# Design review: a nanobody against a Mesorhizobium MurR/RpiR family transcriptional regulator

Target sequence: MKSLGLKDKPKSLHEIKTAIAKREVRLSPALEKVARQALERPEIVAFESAAEIANRCSVSTTALTRLARCFGFSTFREMKKVFQDNLRSGSARFATQAPKIVRSVQPG

Starting nanobody, numbered sequentially like the target: QVQLVESGGGLVQAGGTLKLSCAASGSISDLNSMAWYRQAPGKQRELVASILSDGSTLYADSVKGRFTISKDNAENTLYLRMNSLKPEDTAVYYCKANWVLGDDDVDYWGQGTQVTVSS

Folding the sequences together gives this model.
Amino acid sequence: MKSLGLKDKPKSLHEIKTAIAKREVRLSPALEKVARQALERPEIVAFESAAEIANRCSVSTTALTRLARCFGFSTFREMKKVFQDNLRSGSARFATQAPKIVRSVQPG
Amino acid sequence: QVQLVESGGGLVQAGGTLKLSCAASGSISDLNSMAWYRQAPGKQRELVASILSDGSTLYADSVKGRFTISKDNAENTLYLRMNSLKPEDTAVYYCKANWVLGDDDVDYWGQGTQVTVSS
């Protein structure tokens, strides 16, 4: 079921966090746990496949699709792009440093 | 379909260096990402390093500063250079390619190559 509280799908990790905090999206306890894990380690969402993310979170890939649809995305891949864009915009300096430093410290 | 063949594993002393290769049958520039995973006996498979199509990289904390992932699009080959190897790096190392197919992601896995680091 799509949340009625969201007018537009989120464009940043900050907007995703805000939507949860303001109860603009309804998440089951299981989906809330997945969302929290994703926001704690956004690089995992950005870099790993849906299959590997699902395995890491001990859920199905269907659960990832349901999570994405709670925020108004059509697919989990669309949601992943927000995480990838966050790394580019918020950690561009870190991404251009050798492969030794890859963590994003700021949502976009 | 993408076929992946790993090579370069073997037995090495602690502190040593190995370079793993993963030859892909298709162009790796058409892939969403490529990665190295490893699995030690009795443990879950873990991400070692990943590289996205735009060249962005991610490393597991345990290998940062010691391992370097790279790809060569002309040779359709993914590499992992492993320096300062430790006994805890002992595992089967797997190459993975992630292909975007429409709205879905599809993973292809190599068969793996054994790396053994003796103390």
């Amino acid at each position: 079921m799509k949340s009625l509280g969201l007018k537009d799908k989120p464009k940043s990790l900050h907007e995703i966090k805000t939507a949860i905090a303001k109860r603009e999206v309804r998440l089951s306890p299981a989906l809330e746990k997945v969302a929290r894990q994703a926001l704690e380690r956004p690089e995992i969402v950005a870099f790993e496949s849906a299959a590997e993310i699902a395995n890491r979170c001990s859920v199905s890939t269907t659960a990832l699709t349901r999570l994405a649809r709670c925020f108004g995305f059509s697919t989990f891949r669309e949601m992943k792009k927000v995480f990838q864009d966050n790394l580019r915009s918020g950690s561009a300096r870190f991404a251009t440093q050798a492969p030794k430093i890859v963590r994003s410290v700021q949502p976009g | 379909q993408v076929q992946l063949v790993e090579s370069g594993g073997g037995l090495v002393q602690a502190g040593g260096t190995l370079k793993l290769s993963c030859a892909a049958s298709g162009s790796i520039s058409d892939l969403n990402s490529m990665a190295w995973y490893r699995q030690a006996p009795g443990k879950q498979r873990e991400l070692v390093a990943s590289i996205l199509s735009d060249g962005s990289t991610l490393y597991a904390d345990s290998v940062k500063g010691r391992f370097t992932i790279s790809k060569d699009n002309a040779e359709n080959t993914l590499y992992l250079r492993m320096n300062s190897l430790k006994p805890e790096d002992t595992a089967v190392y797997y190459c993975k390619a992630n292909w975007v197919l429409g709205d879905d992601d599809v993973d292809y896995w190599g068969q793996g190559t054994q790396v053994t680091v003796s103390s």

All structures and outcomes here are computed predictions, and none has been checked by experiment.

## Variant 1

Put simply, lysine in place of Leu58 and isoleucine in place of Val100 are predicted to make the nanobody stick less tightly. In the starting design, Leu58 in CDR2 rests against target Glu43 and Phe47, and Val100 in CDR3 against target Arg77. The variant has no reliable pose, so its contacts are unknown. Putting a charge beside an aromatic ring seems the harsher change, but neither mutation is tested alone.

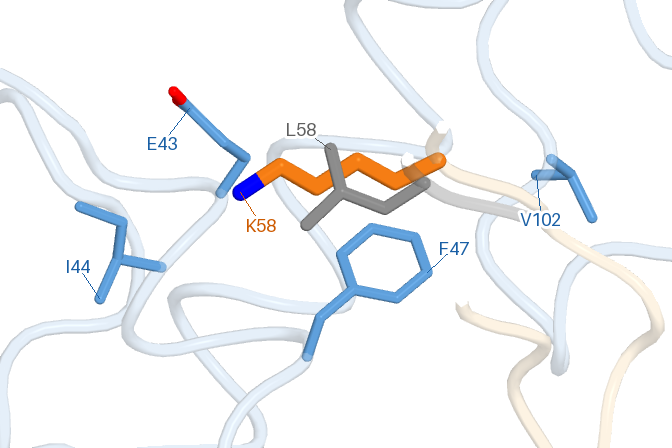
Lysine (orange) in place of Leu58 (gray), with target Glu43, Ile44 and Phe47 in blue. Each close-up shows one of several predicted models, with close polar atoms joined by dashes; the discussion ignores those that don't recur across predictions.

## Variant 2

The way I see it, phenylalanine in place of Thr57, glutamine in place of Val100 and tryptophan in place of Asp105 add up to a large predicted loss for binding. Beforehand, the binder's Thr57 only grazes target Phe47, and its Asp105 grazes target Ala50 and Lys80. No dependable pose emerges afterward. The new rings may be too bulky, or glutamine may pack poorly along target Arg77.

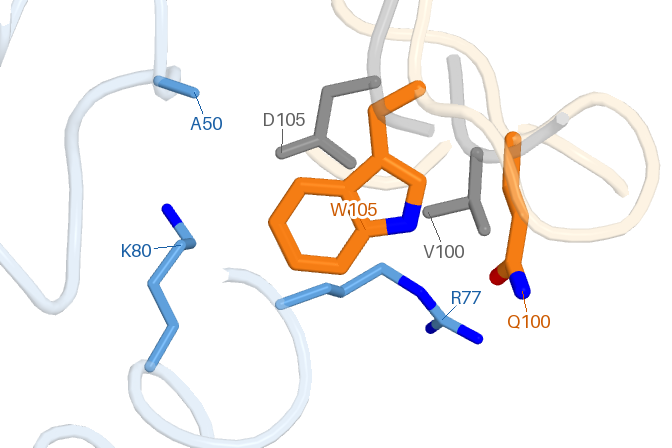
Tryptophan in place of Asp105 and glutamine in place of Val100, overlaid on the earlier pose with target Ala50, Arg77 and Lys80.

## Variant 3

For methionine in place of Ser50, tyrosine in place of Asp54, isoleucine in place of Leu58 and phenylalanine in place of Tyr59, predicted binding is far lower. The binder's Ser50 and Leu58 originally touch target Phe47, its Asp54 forms a salt bridge with target Arg88, and its Tyr59 has no steady partner. The variant cannot be placed with confidence, so crowding around Phe47 is only a guess.

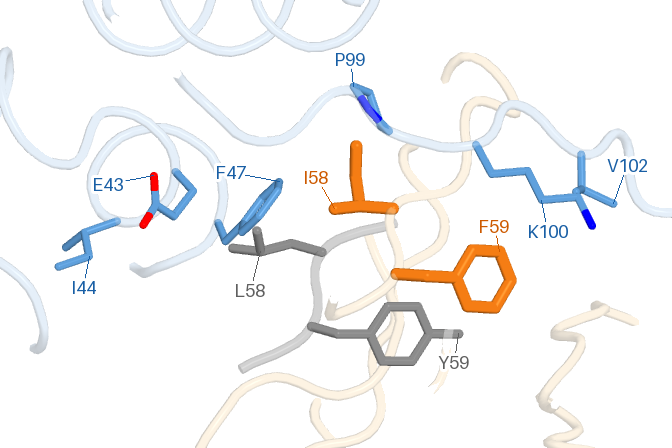
Isoleucine in place of Leu58 and phenylalanine in place of Tyr59, with target Glu43, Phe47 and Pro99.

## Variant 4

The binder bearing tyrosine in place of Leu52, valine in place of Leu58, glutamine in place of Tyr59 and threonine in place of Asp107 is predicted to stick far worse than the starting design, which remains the best so far. Both leucines originally lie against target Phe47, while the binder's Asp107 hydrogen-bonds to target Ser49. Enlarging one side chain beside Phe47 and shortening the other could spoil the fit, though there is no trustworthy pose to show it.

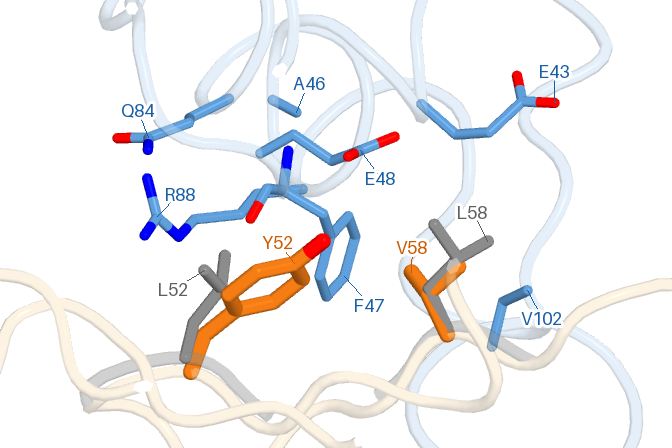
Valine in place of Leu58 and tyrosine in place of Leu52, overlaid on the earlier pose with target Glu43, Phe47 and Gln84.

## Variant 5

Serine in place of Asp54, isoleucine in place of Ser56, glycine in place of Tyr59 and isoleucine in place of Asn98 make predicted binding stronger. The pose shifts, and binder position 54 gives up its salt bridge with target Arg88. Where Ser56 merely brushes target Phe47, Ile56 packs against target Leu87 and Arg88. The binder's Ile98 turns a faint contact with target Ser49 into packing against both Glu48 and Ser49, and its Gly59 forms a backbone-to-backbone hydrogen bond with target Ala95.

Elsewhere, binder Asn32 gains a hydrogen bond to target Gln84, binder Ser33 gains one to the backbone of target Phe47, and binder Leu58 reaches target Phe94. Added nonpolar packing plausibly outweighs the lost charge pair, although the credit belongs to the set. All four mutations are carried forward.

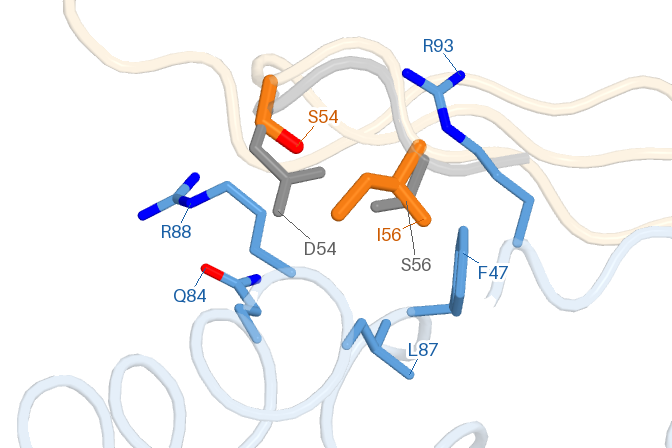
Isoleucine in place of Ser56 and serine in place of Asp54, with target Leu87 and Arg88 and the old binder overlaid on the new pose.

## Variant 6

Put simply, threonine in place of Ile51, aspartate in place of Leu58, proline in place of Gly59 and glutamine in place of Asp103 are expected to make the binder stick far less tightly than variant 5. There, binder Ile51 skims target Phe47 and binder Asp103 leans on target Thr75. The new pose is uncertain, but chemistry suggests two problems. The binder's Asp58 would bring a negative charge toward target Glu43, and proline, which lacks an amide hydrogen, could disturb the backbone bond with target Ala95.

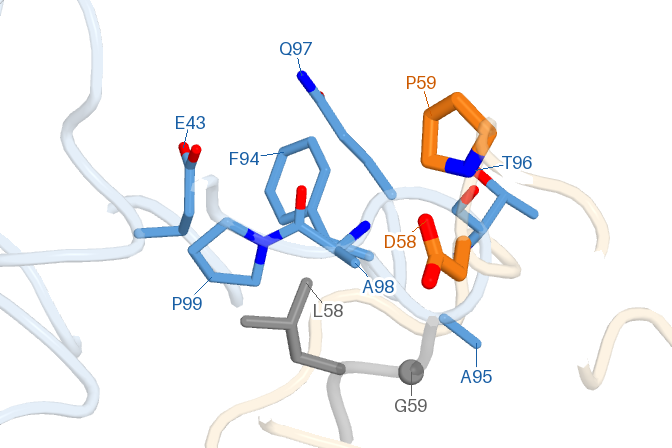
Aspartate in place of Leu58 and proline in place of Gly59, overlaid on the earlier pose with target Glu43, Phe94 and Ala95.

## Variant 7

As I read it, glutamate in place of Leu52 with tyrosine in place of Asp103 is a large loss for modelled binding. In variant 5, the leucine sits against target Phe47 and Gln84, and the aspartate against target Thr75. Burying a carboxylate beside Phe47 would probably be costly, but without a reliable pose that effect cannot be separated from the tyrosine's.

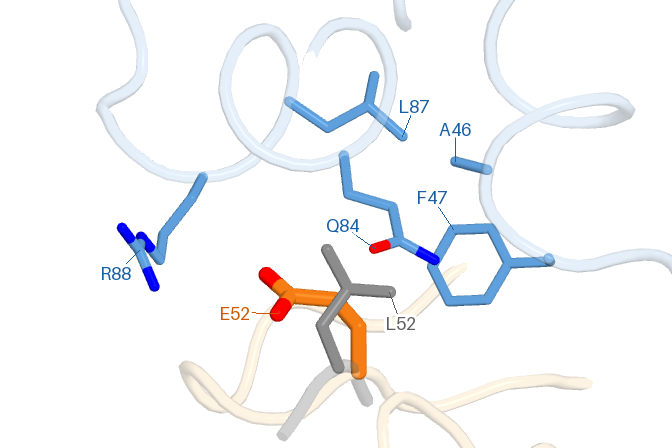
Glutamate in place of Leu52, with target Phe47, Gln84 and Leu87.

## Variant 8

For valine in place of Leu52, leucine in place of Ile56 and asparagine in place of Thr57, computed binding is far lower. The binder's Val52 keeps the same partners, its Leu56 adds target Phe47, Gln84 and Ser89, and its Asn57 makes backbone hydrogen bonds with target Ser89 and Gly90. As the pose moves, the framework picks up target Gln97 and Ala98, while binder Gly59 loses its bond to target Ala95. These contacts do not readily explain so large a drop.

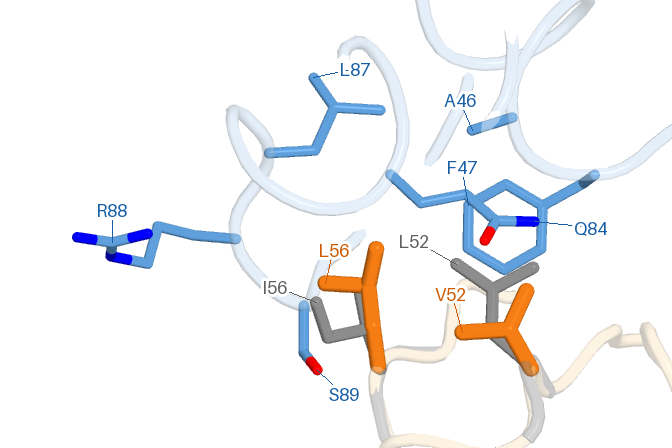
Leucine in place of Ile56 and valine in place of Leu52, with target Phe47, Gln84 and Leu87 and the old binder overlaid on the new pose.

## Variant 9

The binder bearing valine in place of Leu58, serine in place of Gly102 and tyrosine in place of Asp105 is modelled as sticking far worse than variant 5. In that design, binder Gly102 hardly meets target Arg77, but binder Asp105 touches target Ser49, hydrogen-bonds to the backbone of target Ala50 and forms a salt bridge with target Lys80. No convincing pose is found for the variant. Tyrosine cannot supply that charge, and valine may be too short to replace the leucine.

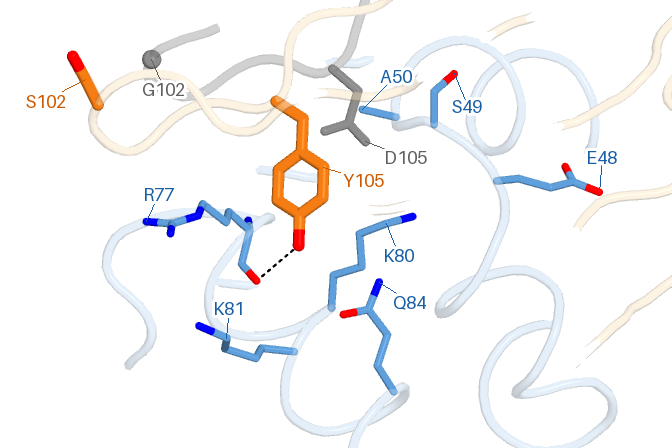
Tyrosine in place of Asp105 and serine in place of Gly102, with target Ser49, Ala50, Arg77 and Lys80.

## Variant 10

Glutamate in place of Asn32 and isoleucine in place of Val100 make predicted binding stronger. Glu32 in CDR1 keeps the hydrogen bond to target Gln84 and adds salt bridges with target Arg77 and Lys80. The binder's Ile100 lies along Arg77 as valine does, while its Ser33 loses the bond to the backbone of target Phe47. A longer, acidic side chain reaching this basic patch is the likeliest explanation, though it is not isolated. Both mutations join the best design so far.

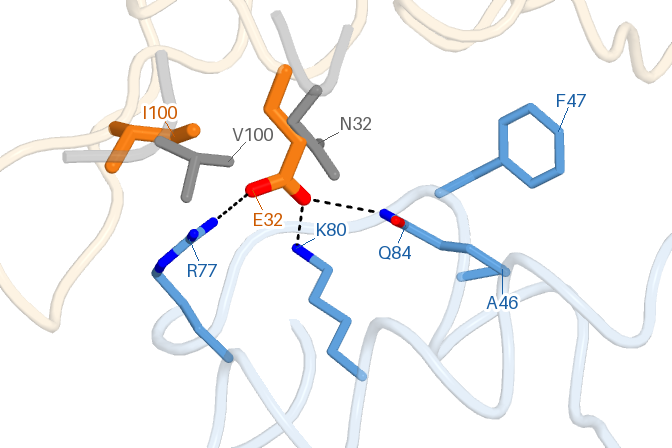
Glutamate in place of Asn32 and isoleucine in place of Val100, with target Arg77, Lys80 and Gln84.

## Variant 11

Put simply, lysine in place of Leu58 and lysine in place of Trp99 are predicted to make the binder stick far less tightly than variant 10. In a shifted pose, binder Lys58 still meets target Glu43 and Phe47 but no longer Phe94. Binder position 99 has no lasting target contact before or after. As in variant 1, I suspect that a charged side chain is a poor substitute for leucine beside Phe47, even with an acid nearby.

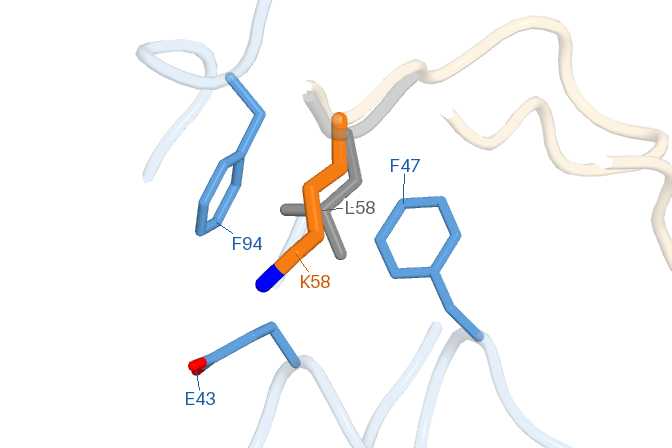
Lysine in place of Leu58, with target Glu43, Phe47 and Phe94 and the old binder overlaid on the new pose.

## Variant 12

The way I see it, valine in place of Leu58, glutamine in place of Asp104 and histidine in place of Asp107 are a large predicted loss for binding. Beforehand, binder Asp104 just brushes target Arg77, and binder Asp107 bonds to target Ser49 while pressing against the like-charged target Glu52. The variant's contacts cannot be read reliably. Valine at position 58 recurs from variants 4 and 9, which makes it a suspect, though always in company.

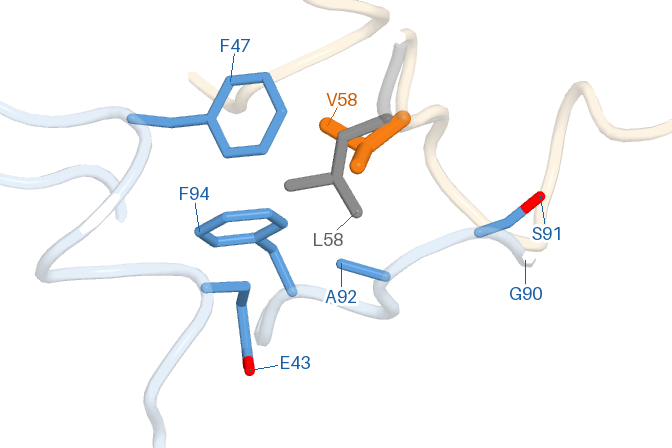
Valine in place of Leu58, overlaid on the earlier pose with target Glu43, Phe47 and Phe94.

## Variant 13

For glycine in place of Leu58 and asparagine in place of Asp105, expected binding is far lower. Glycine reduces the leucine's packing to a faint touch on target Phe47. Asparagine keeps the contacts with target Ser49 and Ala50 but, being neutral, loses the salt bridge with target Lys80. The pose shifts and binder Tyr37 gains a hydrogen bond to target Glu48, while salt bridges from binder Glu32 to target Arg77 and from binder Lys96 to target Glu52 disappear. Lost packing and lost charge pairs may both contribute.

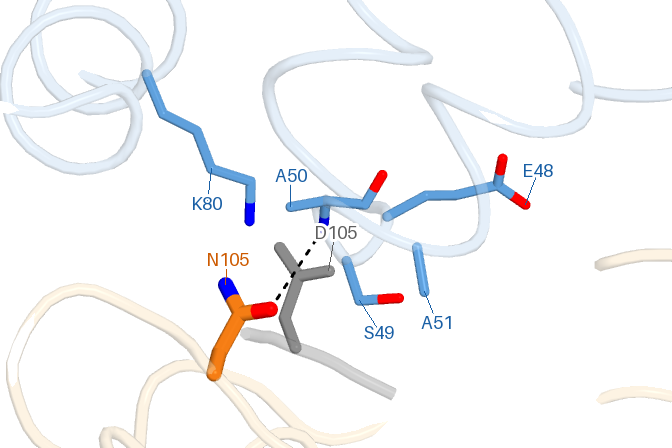
Asparagine in place of Asp105, with target Ser49, Ala50 and Lys80.

## Variant 14

The binder bearing aspartate in place of Ser50, tryptophan in place of Leu58 and arginine in place of Asp105 is predicted to stick far worse than the best design so far. It has no credible pose, so any explanation rests on the old contacts. The first two mutations would put charge and bulk against target Phe47, and the third would face target Lys80 with a like charge.

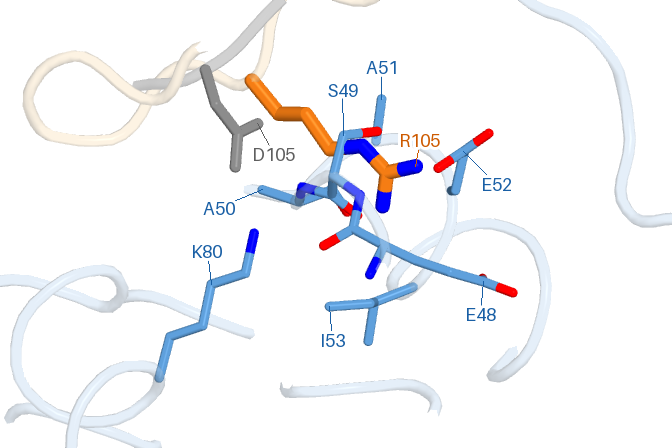
Arginine in place of Asp105, overlaid on the earlier pose with target Ser49, Ala50 and Lys80.

## Variant 15

Tyrosine in place of Gly102 and serine in place of Asp105 make modelled binding much weaker, so variant 10 stays the best design so far. The binder's Tyr102 finds no steady partner. Its Ser105 only skims target Ser49 and Ala50, losing both the backbone hydrogen bond and the salt bridge with target Lys80. This points to the missing aspartate, although replacing glycine could also strain CDR3.

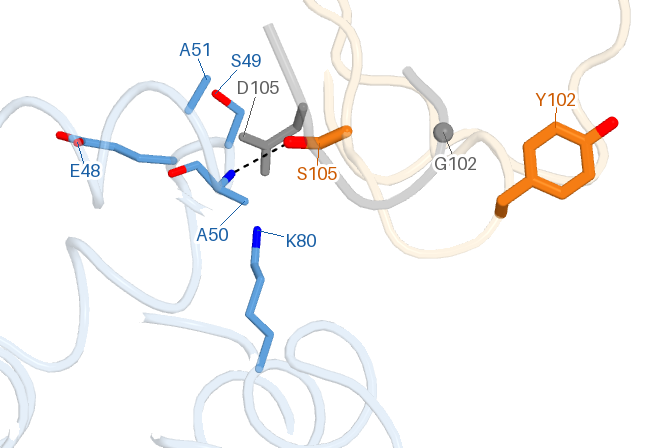
Serine in place of Asp105 and tyrosine in place of Gly102, with target Ser49, Ala50 and Lys80.

## Variant 16

Put simply, threonine in place of Ser33, lysine in place of Trp99 and threonine in place of Asp107 are predicted to make the binder stick more tightly. With its extra methyl group, binder Thr33 packs against target Phe47, which serine scarcely reaches. Binder Thr107 keeps the hydrogen bond to target Ser49 without holding a negative charge beside target Glu52. The pose shifts, and binder Asp105 adds a salt bridge with target Arg77.

Better packing and less repulsion are plausible causes. The binder's Lys99 again has no steady contact, and its presence here strengthens the suspicion against Lys58 in variant 11. All three mutations are kept.

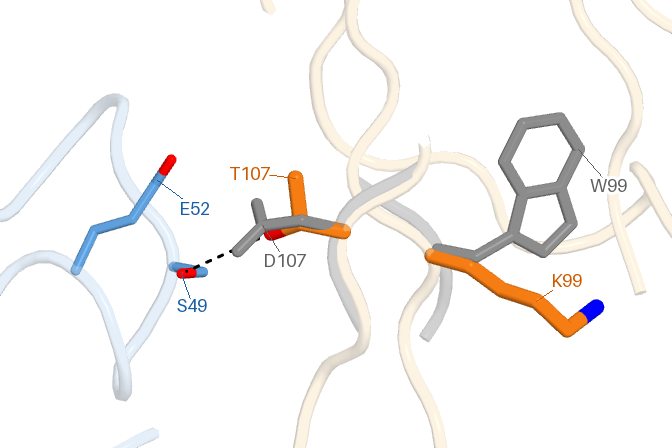
Threonine in place of Asp107 and lysine in place of Trp99, with target Ser49 and Glu52 and the old binder overlaid on the new pose.

## The best design and what the target favors

Variant 16 is the best overall, combining its own mutations with those of variants 5 and 10. It is predicted to bind far better than the starting nanobody, and its interface is modelled with confidence.

Final sequence: QVQLVESGGGLVQAGGTLKLSCAASGSISDLETMAWYRQAPGKQRELVASILSSGITLGADSVKGRFTISKDNAENTLYLRMNSLKPEDTAVYYCKAIKILGDDDVTYWGQGTQVTVSS

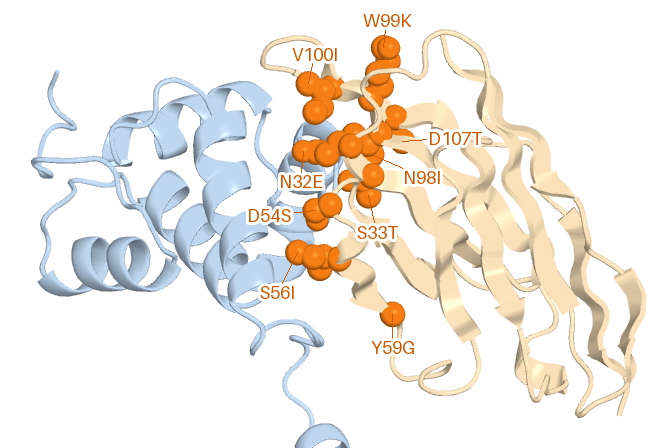
The final complex, with the target pale blue, the binder pale orange and side chains that differ from the start as orange spheres.

The predictions favor uncharged side chains of modest size around target Phe47, supplied by the binder's Thr33, Ser50, Leu52 and Leu58. Isoleucines extend the packing, with binder position 56 on target Leu87 and Arg88, position 98 on target Glu48 and Ser49, and position 100 on target Arg77.

They also favor matching each local charge. The target's Arg77 and Lys80 suit acids at binder positions 32 and 105. Target Glu52 pairs with binder Lys96, and appears to prefer a small, neutral hydrogen-bonding residue at nearby binder position 107.

The changes to avoid are replacing the binder's Leu52, Leu58 or Asp105, and bringing charge or large rings against target Phe47. Every variant that alters one of those residues has weaker predicted binding, even with conservative substitutions. Because the mutations always come in groups, these preferences remain inferences about each position.